# Sequence edits in a minibinder against a PilZ domain-containing protein

The target is a PilZ domain-containing protein from Desulfobacteraceae.

Target sequence: MSISDKNDRRKHSRVVFTTKIDIHMLDESGQNVKLAANSKDLSQRGVFVKTNSRPSLDTPCRVGVYLSGGIDDLKLEIQGRIVRHTDAGFGVEFQSMDLETYTHLKTLILYNIEGSD

Starting minibinder sequence: PEYEREFERMYARLPRPRDRRVAGALFLDMQERARAAGLSDEEALELFRMWARVFERVARANQ

Predicted complex (target, then binder):
Amino acid sequence: MSISDKNDRRKHSRVVFTTKIDIHMLDESGQNVKLAANSKDLSQRGVFVKTNSRPSLDTPCRVGVYLSGGIDDLKLEIQGRIVRHTDAGFGVEFQSMDLETYTHLKTLILYNIEGSD
Amino acid sequence: PEYEREFERMYARLPRPRDRRVAGALFLDMQERARAAGLSDEEALELFRMWARVFERVARANQ
């Protein structure tokens, strides 16, 4: 809306933190697989993907974390690897990342933990 | 140290309690990491400024 009514910050101009998470990998046949994850399942160590799929353990993957809703959009790309299967899906563990990427991820996690006041 | 003064100035300017809580938690994490790595005061200031920019960007997106 910049905002319909431009100065109505209570309903429409209030910035809403929106996090979309996708996971990209190749299957055994070399075909692209794209899955989505919920921001509630994101941590500083990895992400859990709720799905019926069980890609092989140790499959490398690329995790995209996308933020929108402010003045600037923000995109993080994090390398990961499938490390476990459960009845609900599979877990991805993040590989080592530079300090700037780590700082972005930590800040997002802290905002999720602190919630809205 | 200079980075502590810069943090205090940034912290005092944050209007929302949620932003202050996140900034404080992030600062303690950054301070611990700088100390563990044995950074000089100058190196720690540079890292603080990077982390402050990241925090401000995420905070704006979260408003």
């Amino acid at each position: 809306m910049s905002i319909s009514d431009k100065n109505d910050r209570r309903k429409h101009s209030r910035v809403v933190f929106t996090t979309k998470i996708d996971i990209h990998m190749l299957d055994e046949s070399g075909q692209n697989v794209k899955l989505a994850a919920n921001s509630k399942d994101l941590s500083q160590r990895g992400v859990f993907v709720k799905t019926n799929s069980r890609p092989s353990l140790d499959t490398p993957c690329r995790v995209g974390v996308y933020l929108s809703g402010g003045i600037d959009d923000l995109k993080l790309e994090i390398q990961g690897r499938i490390v476990r299967h459960t009845d609900a899906g599979f877990g991805v563990e993040f590989q080592s990342m530079d300090l700037e990427t780590y700082t972005h991820l930590k800040t997002l996690i802290l905002y999720n933990i602190e919630g809205s006041d | 140290p200079e980075y502590e003064r810069e943090f205090e100035r940034m912290y005092a300017r944050l209007p929302r309690p949620r932003d202050r809580r996140v900034a404080g938690a992030l600062f303690l994490d950054m301070q611990e990491r700088a100390r563990a790595a044995g950074l000089s005061d100058e190196e720690a200031l540079e890292l603080f400024r990077m982390w402050a920019r990241v925090f401000e960007r995420v905070a704006r997106a979260n408003q």

All structures and binding effects described here are computed estimates that await experimental confirmation.

## Round 1: L47V, R57K, A61S

The first edits modeled are L47V, R57K and A61S, and together they appear to impair binding severely. In the binder's third helix, Leu47 originally rests on target Leu99, Arg57 hydrogen-bonds to the backbone of target Asp73, and Ala61 grazes the target. Shorter side chains at 47 and 57 may fall out of reach, but the variant cannot be placed reliably, so the cause is uncertain. The starting design remains the parent sequence.

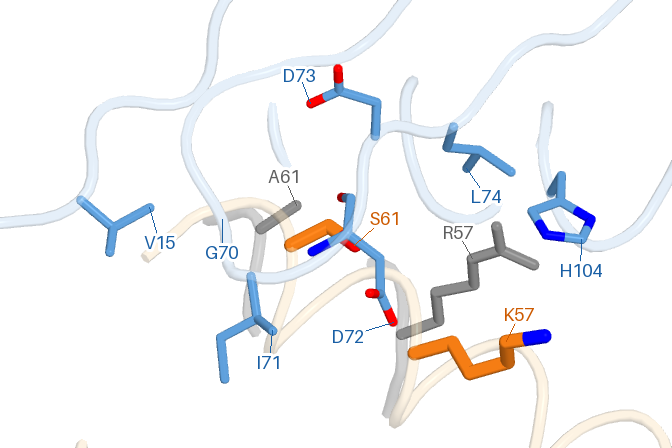
R57K and A61S are overlaid on the starting pose near target Gly70 and Asp73, with old side chains gray, new ones orange and target residues blue. Only one of the repeated predictions is pictured each time, with dashes for its possible hydrogen bonds; the description keeps to bonds found in a majority of the models.

## Round 2: V58Y

With V58Y, affinity for the target is predicted to increase. Binder Val58, in the third helix, contacts target Thr107, Leu108 and Tyr111. Tyrosine keeps these partners, extends to target Phe17, Leu67, Ile71 and His104, and hydrogen-bonds to both the backbone and side chain of His104. Filling this largely hydrophobic pocket while satisfying its polar edge probably outweighs the loss of binder Asn62's contact with target Phe17. V58Y is carried forward.

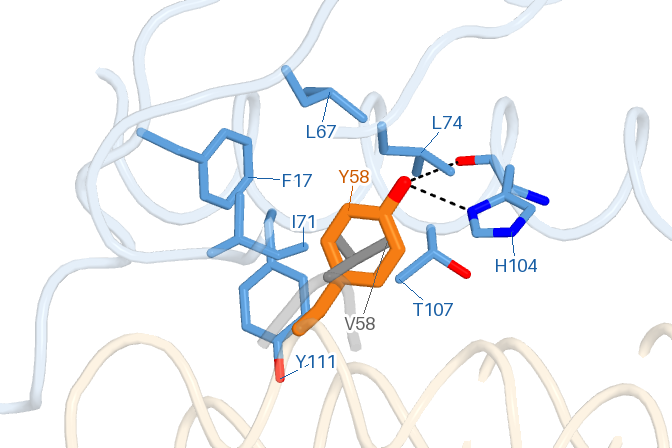
V58Y is shown among target Phe17, Leu67, Ile71, His104 and Tyr111.

## Round 3: L39M, E43Q, W51Y

The model says that L39M, E43Q and W51Y strengthen the interface. Binder Trp51 only brushes target Thr103 in the parent sequence, whereas the smaller Tyr51 settles against it, and binder Arg33 gains contact with target Leu99. Binder positions 39, in a loop, and 43, in the third helix, make no lasting target contact before or after. A closer fit at 51 is plausible, although no edit is isolated. All three join the parent sequence.

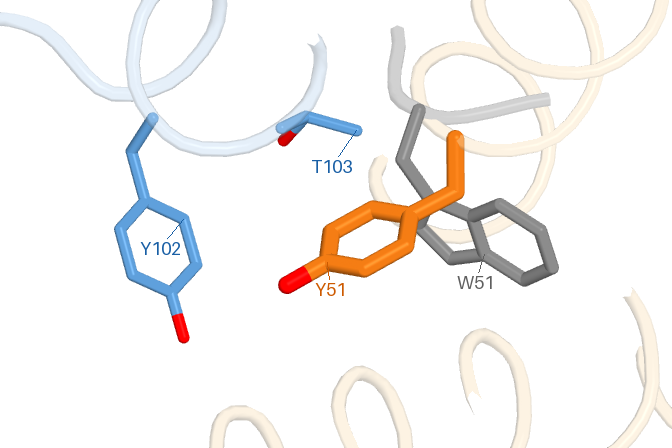
W51Y is shown beside target Tyr102 and Thr103.

## Round 4: Y51P, R53P

Modeled here are Y51P and R53P, which appear to impair binding greatly. They remove binder Tyr51's packing against target Thr103 and binder Arg53's salt bridge to target Glu100, and no dependable bound arrangement emerges. Proline lacks the backbone NH needed for helical hydrogen bonding, so two close together probably distort the third helix as well. Neither is kept.

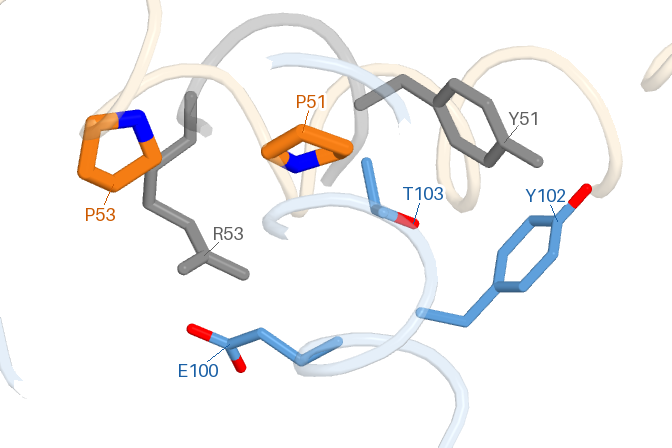
Y51P and R53P are overlaid on the parent pose near target Glu100 and Thr103.

## Round 5: R33Y, V54I

After R33Y and V54I, affinity is expected to stay roughly level. In the binder's second helix, Arg33 lies against target Leu99 and Tyr102, while Tyr33 keeps only Leu99. In the third, Ile54 retains valine's contacts with target Thr103 and His104 and, being larger, also reaches Glu100. The loss and gain may offset each other, or both may be minor. The parent sequence stands.

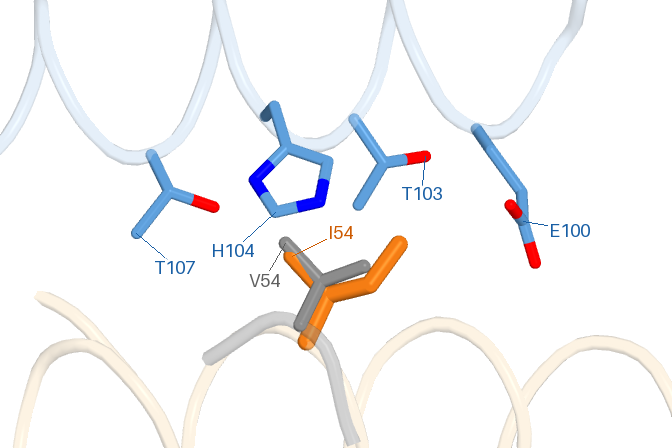
V54I is shown with target Glu100, Thr103 and His104.

## Round 6: D29A, R57E, A61R

According to the model, D29A, R57E and A61R weaken the interface sharply. Binder Asp29, in the second helix, forms a hydrogen bond with target Tyr102 and a salt bridge with target Lys106; alanine can make neither. Binder Glu57 loses arginine's bond to the target Asp73 backbone, while Arg61 contacts target Phe17 as alanine does. The binder also shifts position. The missing polar bonds are a likely cause, and the edits are discarded.

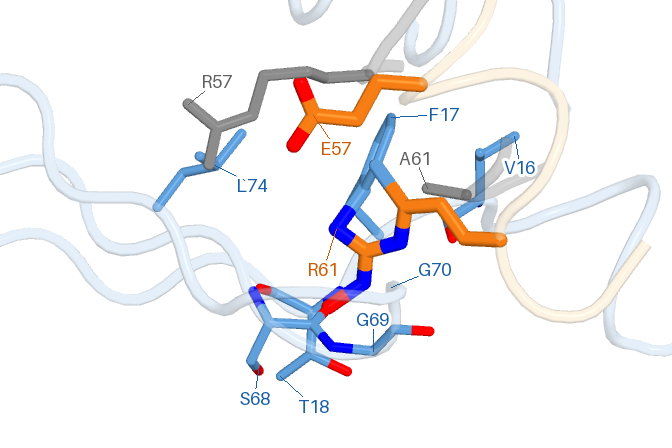
A61R and R57E are shown with target Val16, Phe17, Gly70 and Leu74.

## Round 7: R35A

The edit modeled in this case is R35A, and it appears to leave binding essentially unaffected. Neither arginine nor alanine at this site on the binder's second helix engages the target consistently, and both suit a helix, which may explain the tolerance. The parent sequence is unchanged.

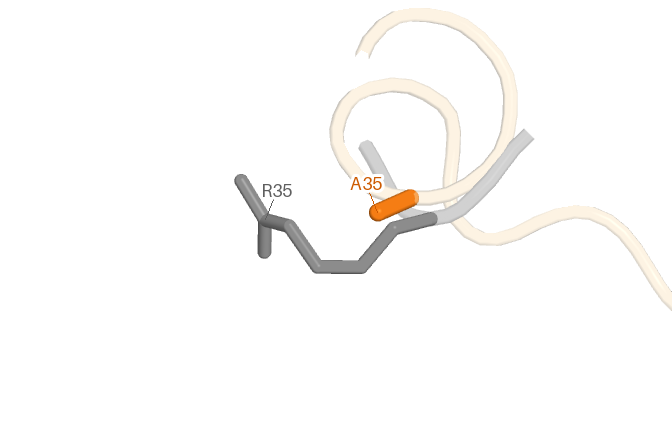
R35A is shown with no target residue close enough to draw.

## Round 8: R57E

With R57E alone, predicted affinity stays about the same. Binder Arg57's hydrogen bond to the backbone of target Asp73 disappears, and glutamate only skims target His104. That bond therefore seems dispensable, which points to D29A, A61R or the combination of edits as the source of the loss in round 6. R57E is not adopted.

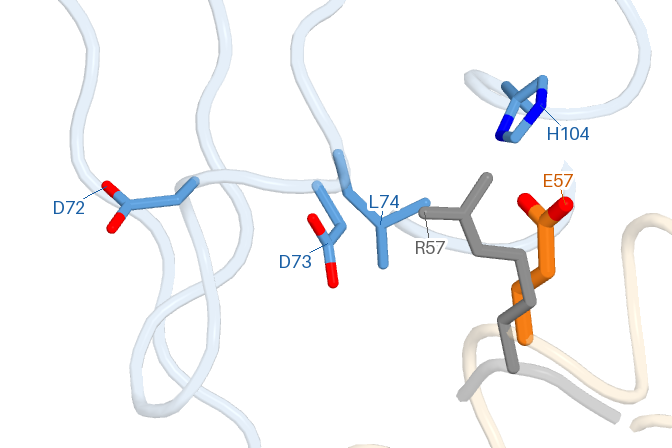
R57E is shown near target Asp73, Leu74 and His104.

## Round 9: R35A, E56L

The model indicates that R35A and E56L strengthen the interface. Neither binder position holds a steady target contact before or after, and binder Leu26 loses contact with target Thr107, so the contacts do not explain the gain. Because R35A alone is neutral, E56L probably contributes, by itself or with R35A, perhaps by stabilizing the third helix. Both edits enter the parent sequence.

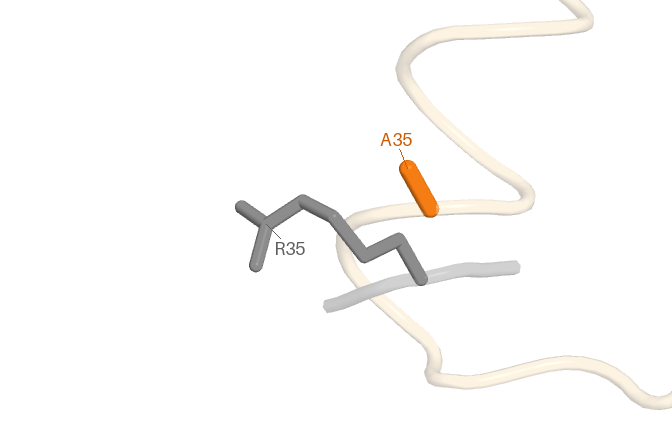
R35A is shown on the binder, with no target residue within drawing range.

## Round 10: A25E, D29I

When A25E and D29I are modeled, they appear to impair binding substantially. Binder Glu25 still meets target Leu110 but, unlike alanine, brings a charge to that nonpolar surface. Binder Ile29 touches target Lys106 without aspartate's salt bridge or its hydrogen bond to target Tyr102, and binder Arg33 also loses Tyr102. Either edit could be responsible, and packing gained elsewhere evidently does not compensate. Both are dropped.

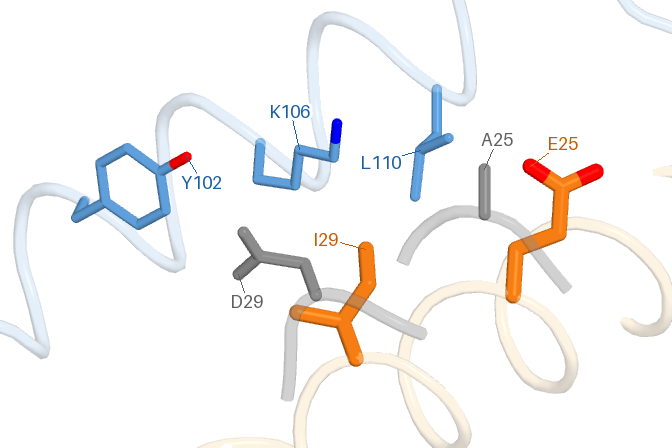
D29I and A25E are shown with target Tyr102, Lys106 and Leu110.

## Round 11: R18Y, N62Y

Following R18Y and N62Y, affinity is expected to decrease. Binder Arg18, early in the second helix, hydrogen-bonds to the backbone of target Tyr111, and binder Asn62, in the terminal loop, to that of target Val16. The replacements offer only packing, Tyr18 against target Tyr111 and Glu114, and Tyr62 against target Val15 and Val16. Ring contacts seem a poor exchange for these bonds, and the parent sequence is retained.

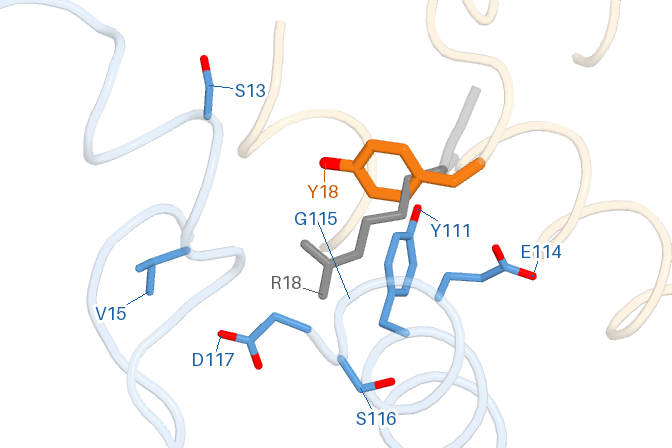
R18Y is shown near target Tyr111, Glu114 and Gly115.

## Round 12: F55Y, Y58F

The model says that F55Y and Y58F weaken the interface. Binder Tyr55 keeps phenylalanine's contact with target Tyr111 and adds a hydrogen bond to it. Binder Phe58 stays in the pocket but loses target Ile71 and the hydrogen bonds to target His104. This suggests that the hydroxyl is more useful at 58, although a penalty at 55 cannot be excluded. Neither edit is kept.

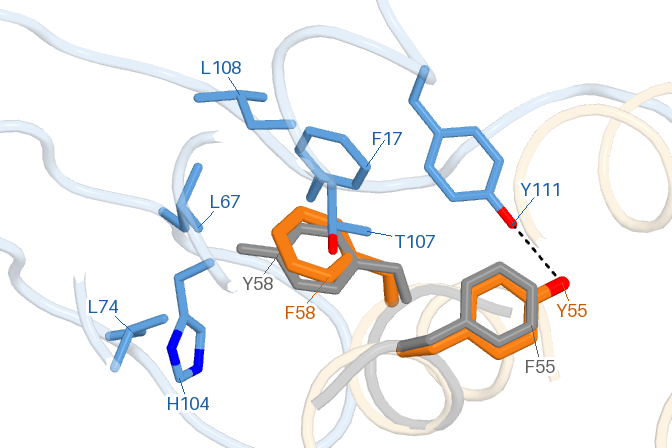
Y58F and F55Y are shown with target Phe17, His104 and Tyr111.

## Round 13: A25E, Y51Q, Y58V

Modeled next are A25E, Y51Q and Y58V, which appear to impair binding heavily. Returning binder position 58 to valine gives up target Leu67, Ile71, His104 and Leu108, and the binder moves. Binder Gln51 keeps target Thr103 and adds hydrogen bonds to target His104 and the Glu100 backbone, while Glu25 again sits against target Leu110. The underfilled pocket and the charge at 25 may both contribute. The edits are rejected.

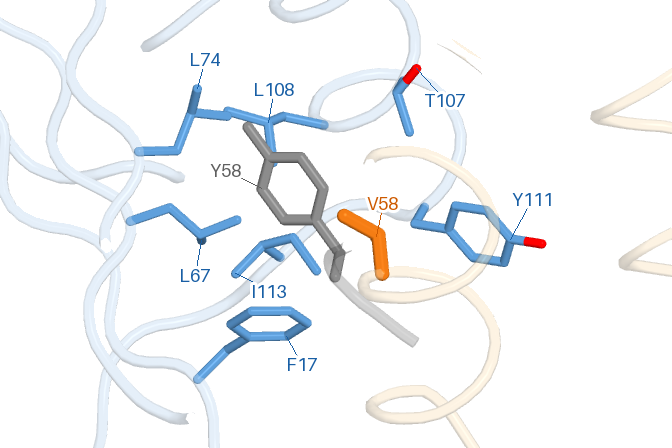
Y58V is shown among target Phe17, Leu67, Thr107 and Tyr111.

## Round 14: R33P, Y51W, Y58L

With R33P, Y51W and Y58L, affinity is predicted to fall steeply. Of tyrosine's pocket partners, binder Leu58 retains only target Phe17. Binder Pro33 largely withdraws from target Leu99 and Tyr102 and may bend the second helix. In the shifted complex, binder Asp29 also loses target Tyr102. These losses probably outweigh binder Trp51's new contact with target His104 and hydrogen bond to target Thr107. The parent sequence stands.

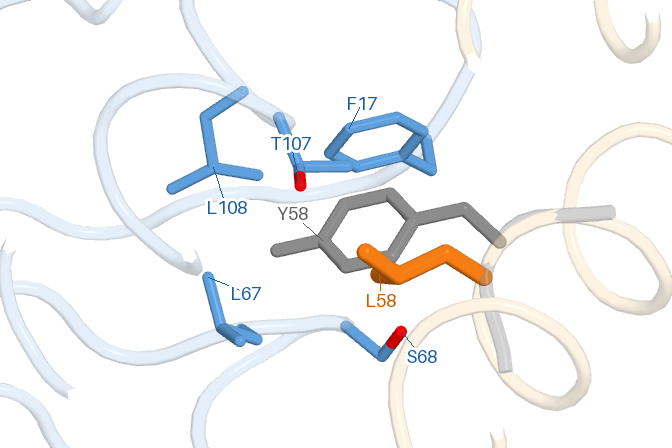
Y58L is shown near target Phe17, Leu67 and Leu108, with the parent binder overlaid on the new pose.

## Round 15: M50F

In the model, M50F leaves the interface about as strong as before. Binder Met50, in the third helix, spans target Leu99, Glu100 and Thr103. The stiffer phenylalanine misses Thr103, while binder Arg21 gains a hydrogen bond to the backbone of target Glu114. Either hydrophobic side chain seems adequate here, and methionine stays.

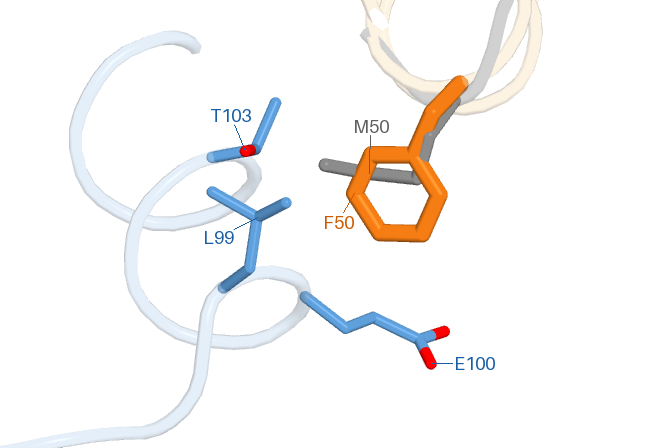
M50F is shown with target Leu99, Glu100 and Thr103.

## Round 16: R21Y, R53H, F55I

This round models R21Y, R53H and F55I, and they appear to impair binding. Binder Tyr21 still contacts target Glu114 but forfeits arginine's salt bridges to Glu114 and Asp117. Binder His53 loses the bridge to target Glu100, and Ile55 no longer reaches target Tyr111. Reduced charge pairing and lost aromatic packing are both plausible causes. None of the edits is carried forward.

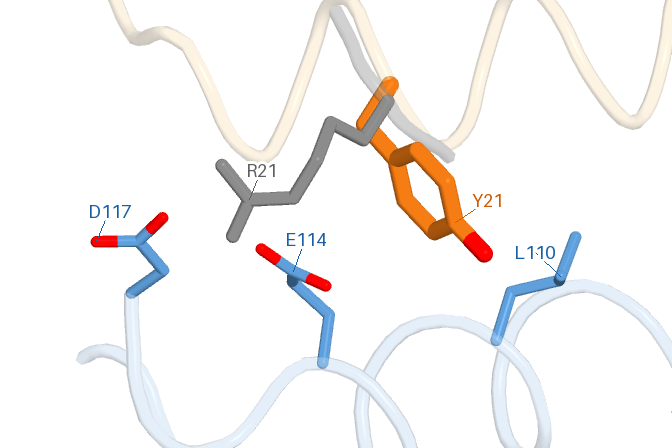
R21Y is shown near target Leu110, Glu114 and Asp117.

## Round 17: P17D

After P17D, affinity is expected to change little. Binder Pro17, at the start of the second helix, makes only glancing contact with target Asp117, and aspartate makes none that persists. Both residues are common at helix starts, so this peripheral site plausibly accepts either. The parent sequence keeps proline.

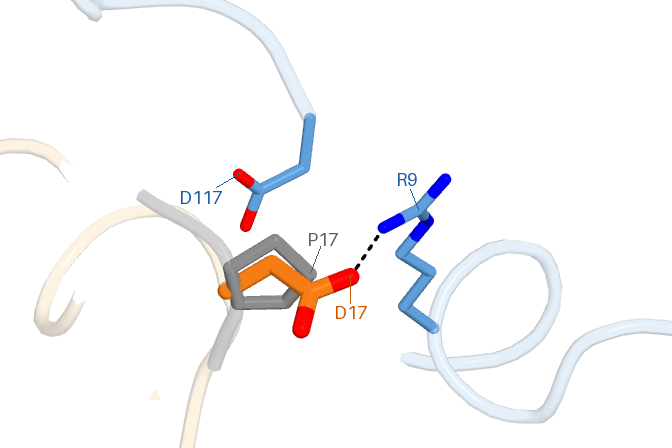
P17D is shown with target Arg9 and Asp117.

## Round 18: R18Y, V22F, R53K

The model indicates that R18Y, V22F and R53K weaken the interface greatly. In the parent sequence, binder Val22 nestles among target Leu110, Tyr111 and Glu114, where phenylalanine may be too bulky. The edits also replace binder Arg18, which bonds to the target Tyr111 backbone, though Lys53 preserves the charge facing target Glu100. With no trustworthy placement of the variant, these explanations remain tentative. The edits are discarded.

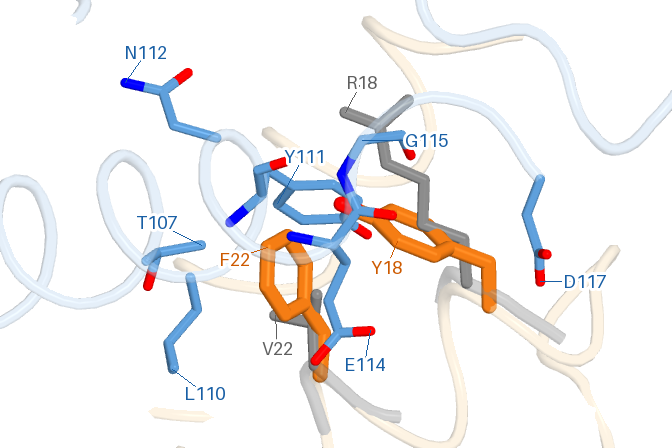
R18Y and V22F are overlaid on the parent pose near target Leu110, Tyr111 and Glu114.

## Round 19: L26Q, L47F, V54T

Modeled in this case are L26Q, L47F and V54T, which appear to impair binding severely. Binder Leu26 normally lies against target Lys106 and Leu110, Leu47 against target Leu99, and Val54 against target Thr103 and His104. Making two of these side chains polar and enlarging the other may disrupt hydrophobic packing on both helices, but the variant's position is too uncertain to confirm this. The parent sequence is retained.

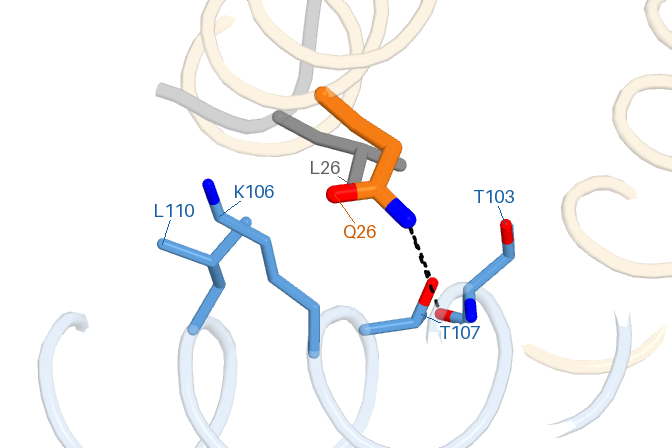
L26Q is shown with target Thr103, Lys106, Thr107 and Leu110.

## Final design and target preferences

The best design is that of round 9, which carries R35A, L39M, E43Q, W51Y, E56L and V58Y. It is predicted to bind far better than the starting design, and its interface is modeled with confidence.

Final sequence: PEYEREFERMYARLPRPRDRRVAGALFLDMQERAAAAGMSDEQALELFRMYARVFLRYARANQ

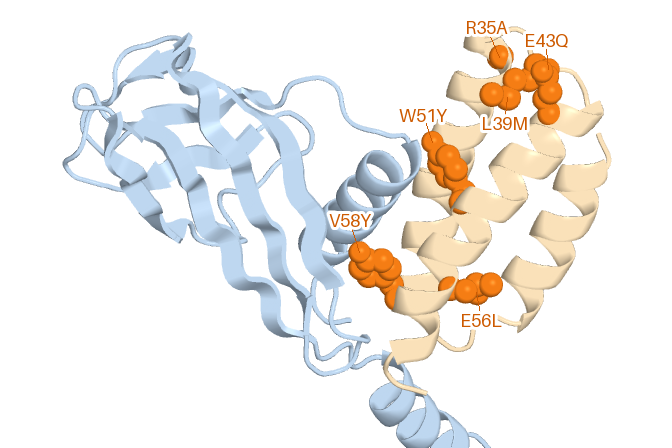
The final complex is shown with the target pale blue, the binder pale orange and side chains that differ from the start as orange spheres.

The predictions favor two binder helices laid against the target's helical stretch from Leu99 to Glu114. The clearest preference is for tyrosine at binder position 58, where the ring fills the pocket around target Phe17, Leu67 and Leu108 and the hydroxyl can bond to His104. Nonpolar binder residues supply the surrounding contact: compact Val22 and Ala25, with Leu26, at target Leu110; Leu47 and Met50 at target Leu99; and Val54 at target Thr103 and His104. The aromatic binder residues Tyr51 and Phe55 meet target Thr103 and Tyr111, respectively.

Around this core, the favored binder has an acidic Asp29 facing target Tyr102 and Lys106, basic Arg21 and Arg53 facing target carboxylates, and Arg18 and Asn62 bonding to the target backbone. These preferences rest on grouped edits and are less certain, while binder positions 17, 35, 50 and 57 tolerate the single edits tried. The predictions argue against smaller residues at 58, prolines within the binding helices, removal of the salt bridges, and combinations that add polarity or excess bulk to the close-fitting hydrophobic face.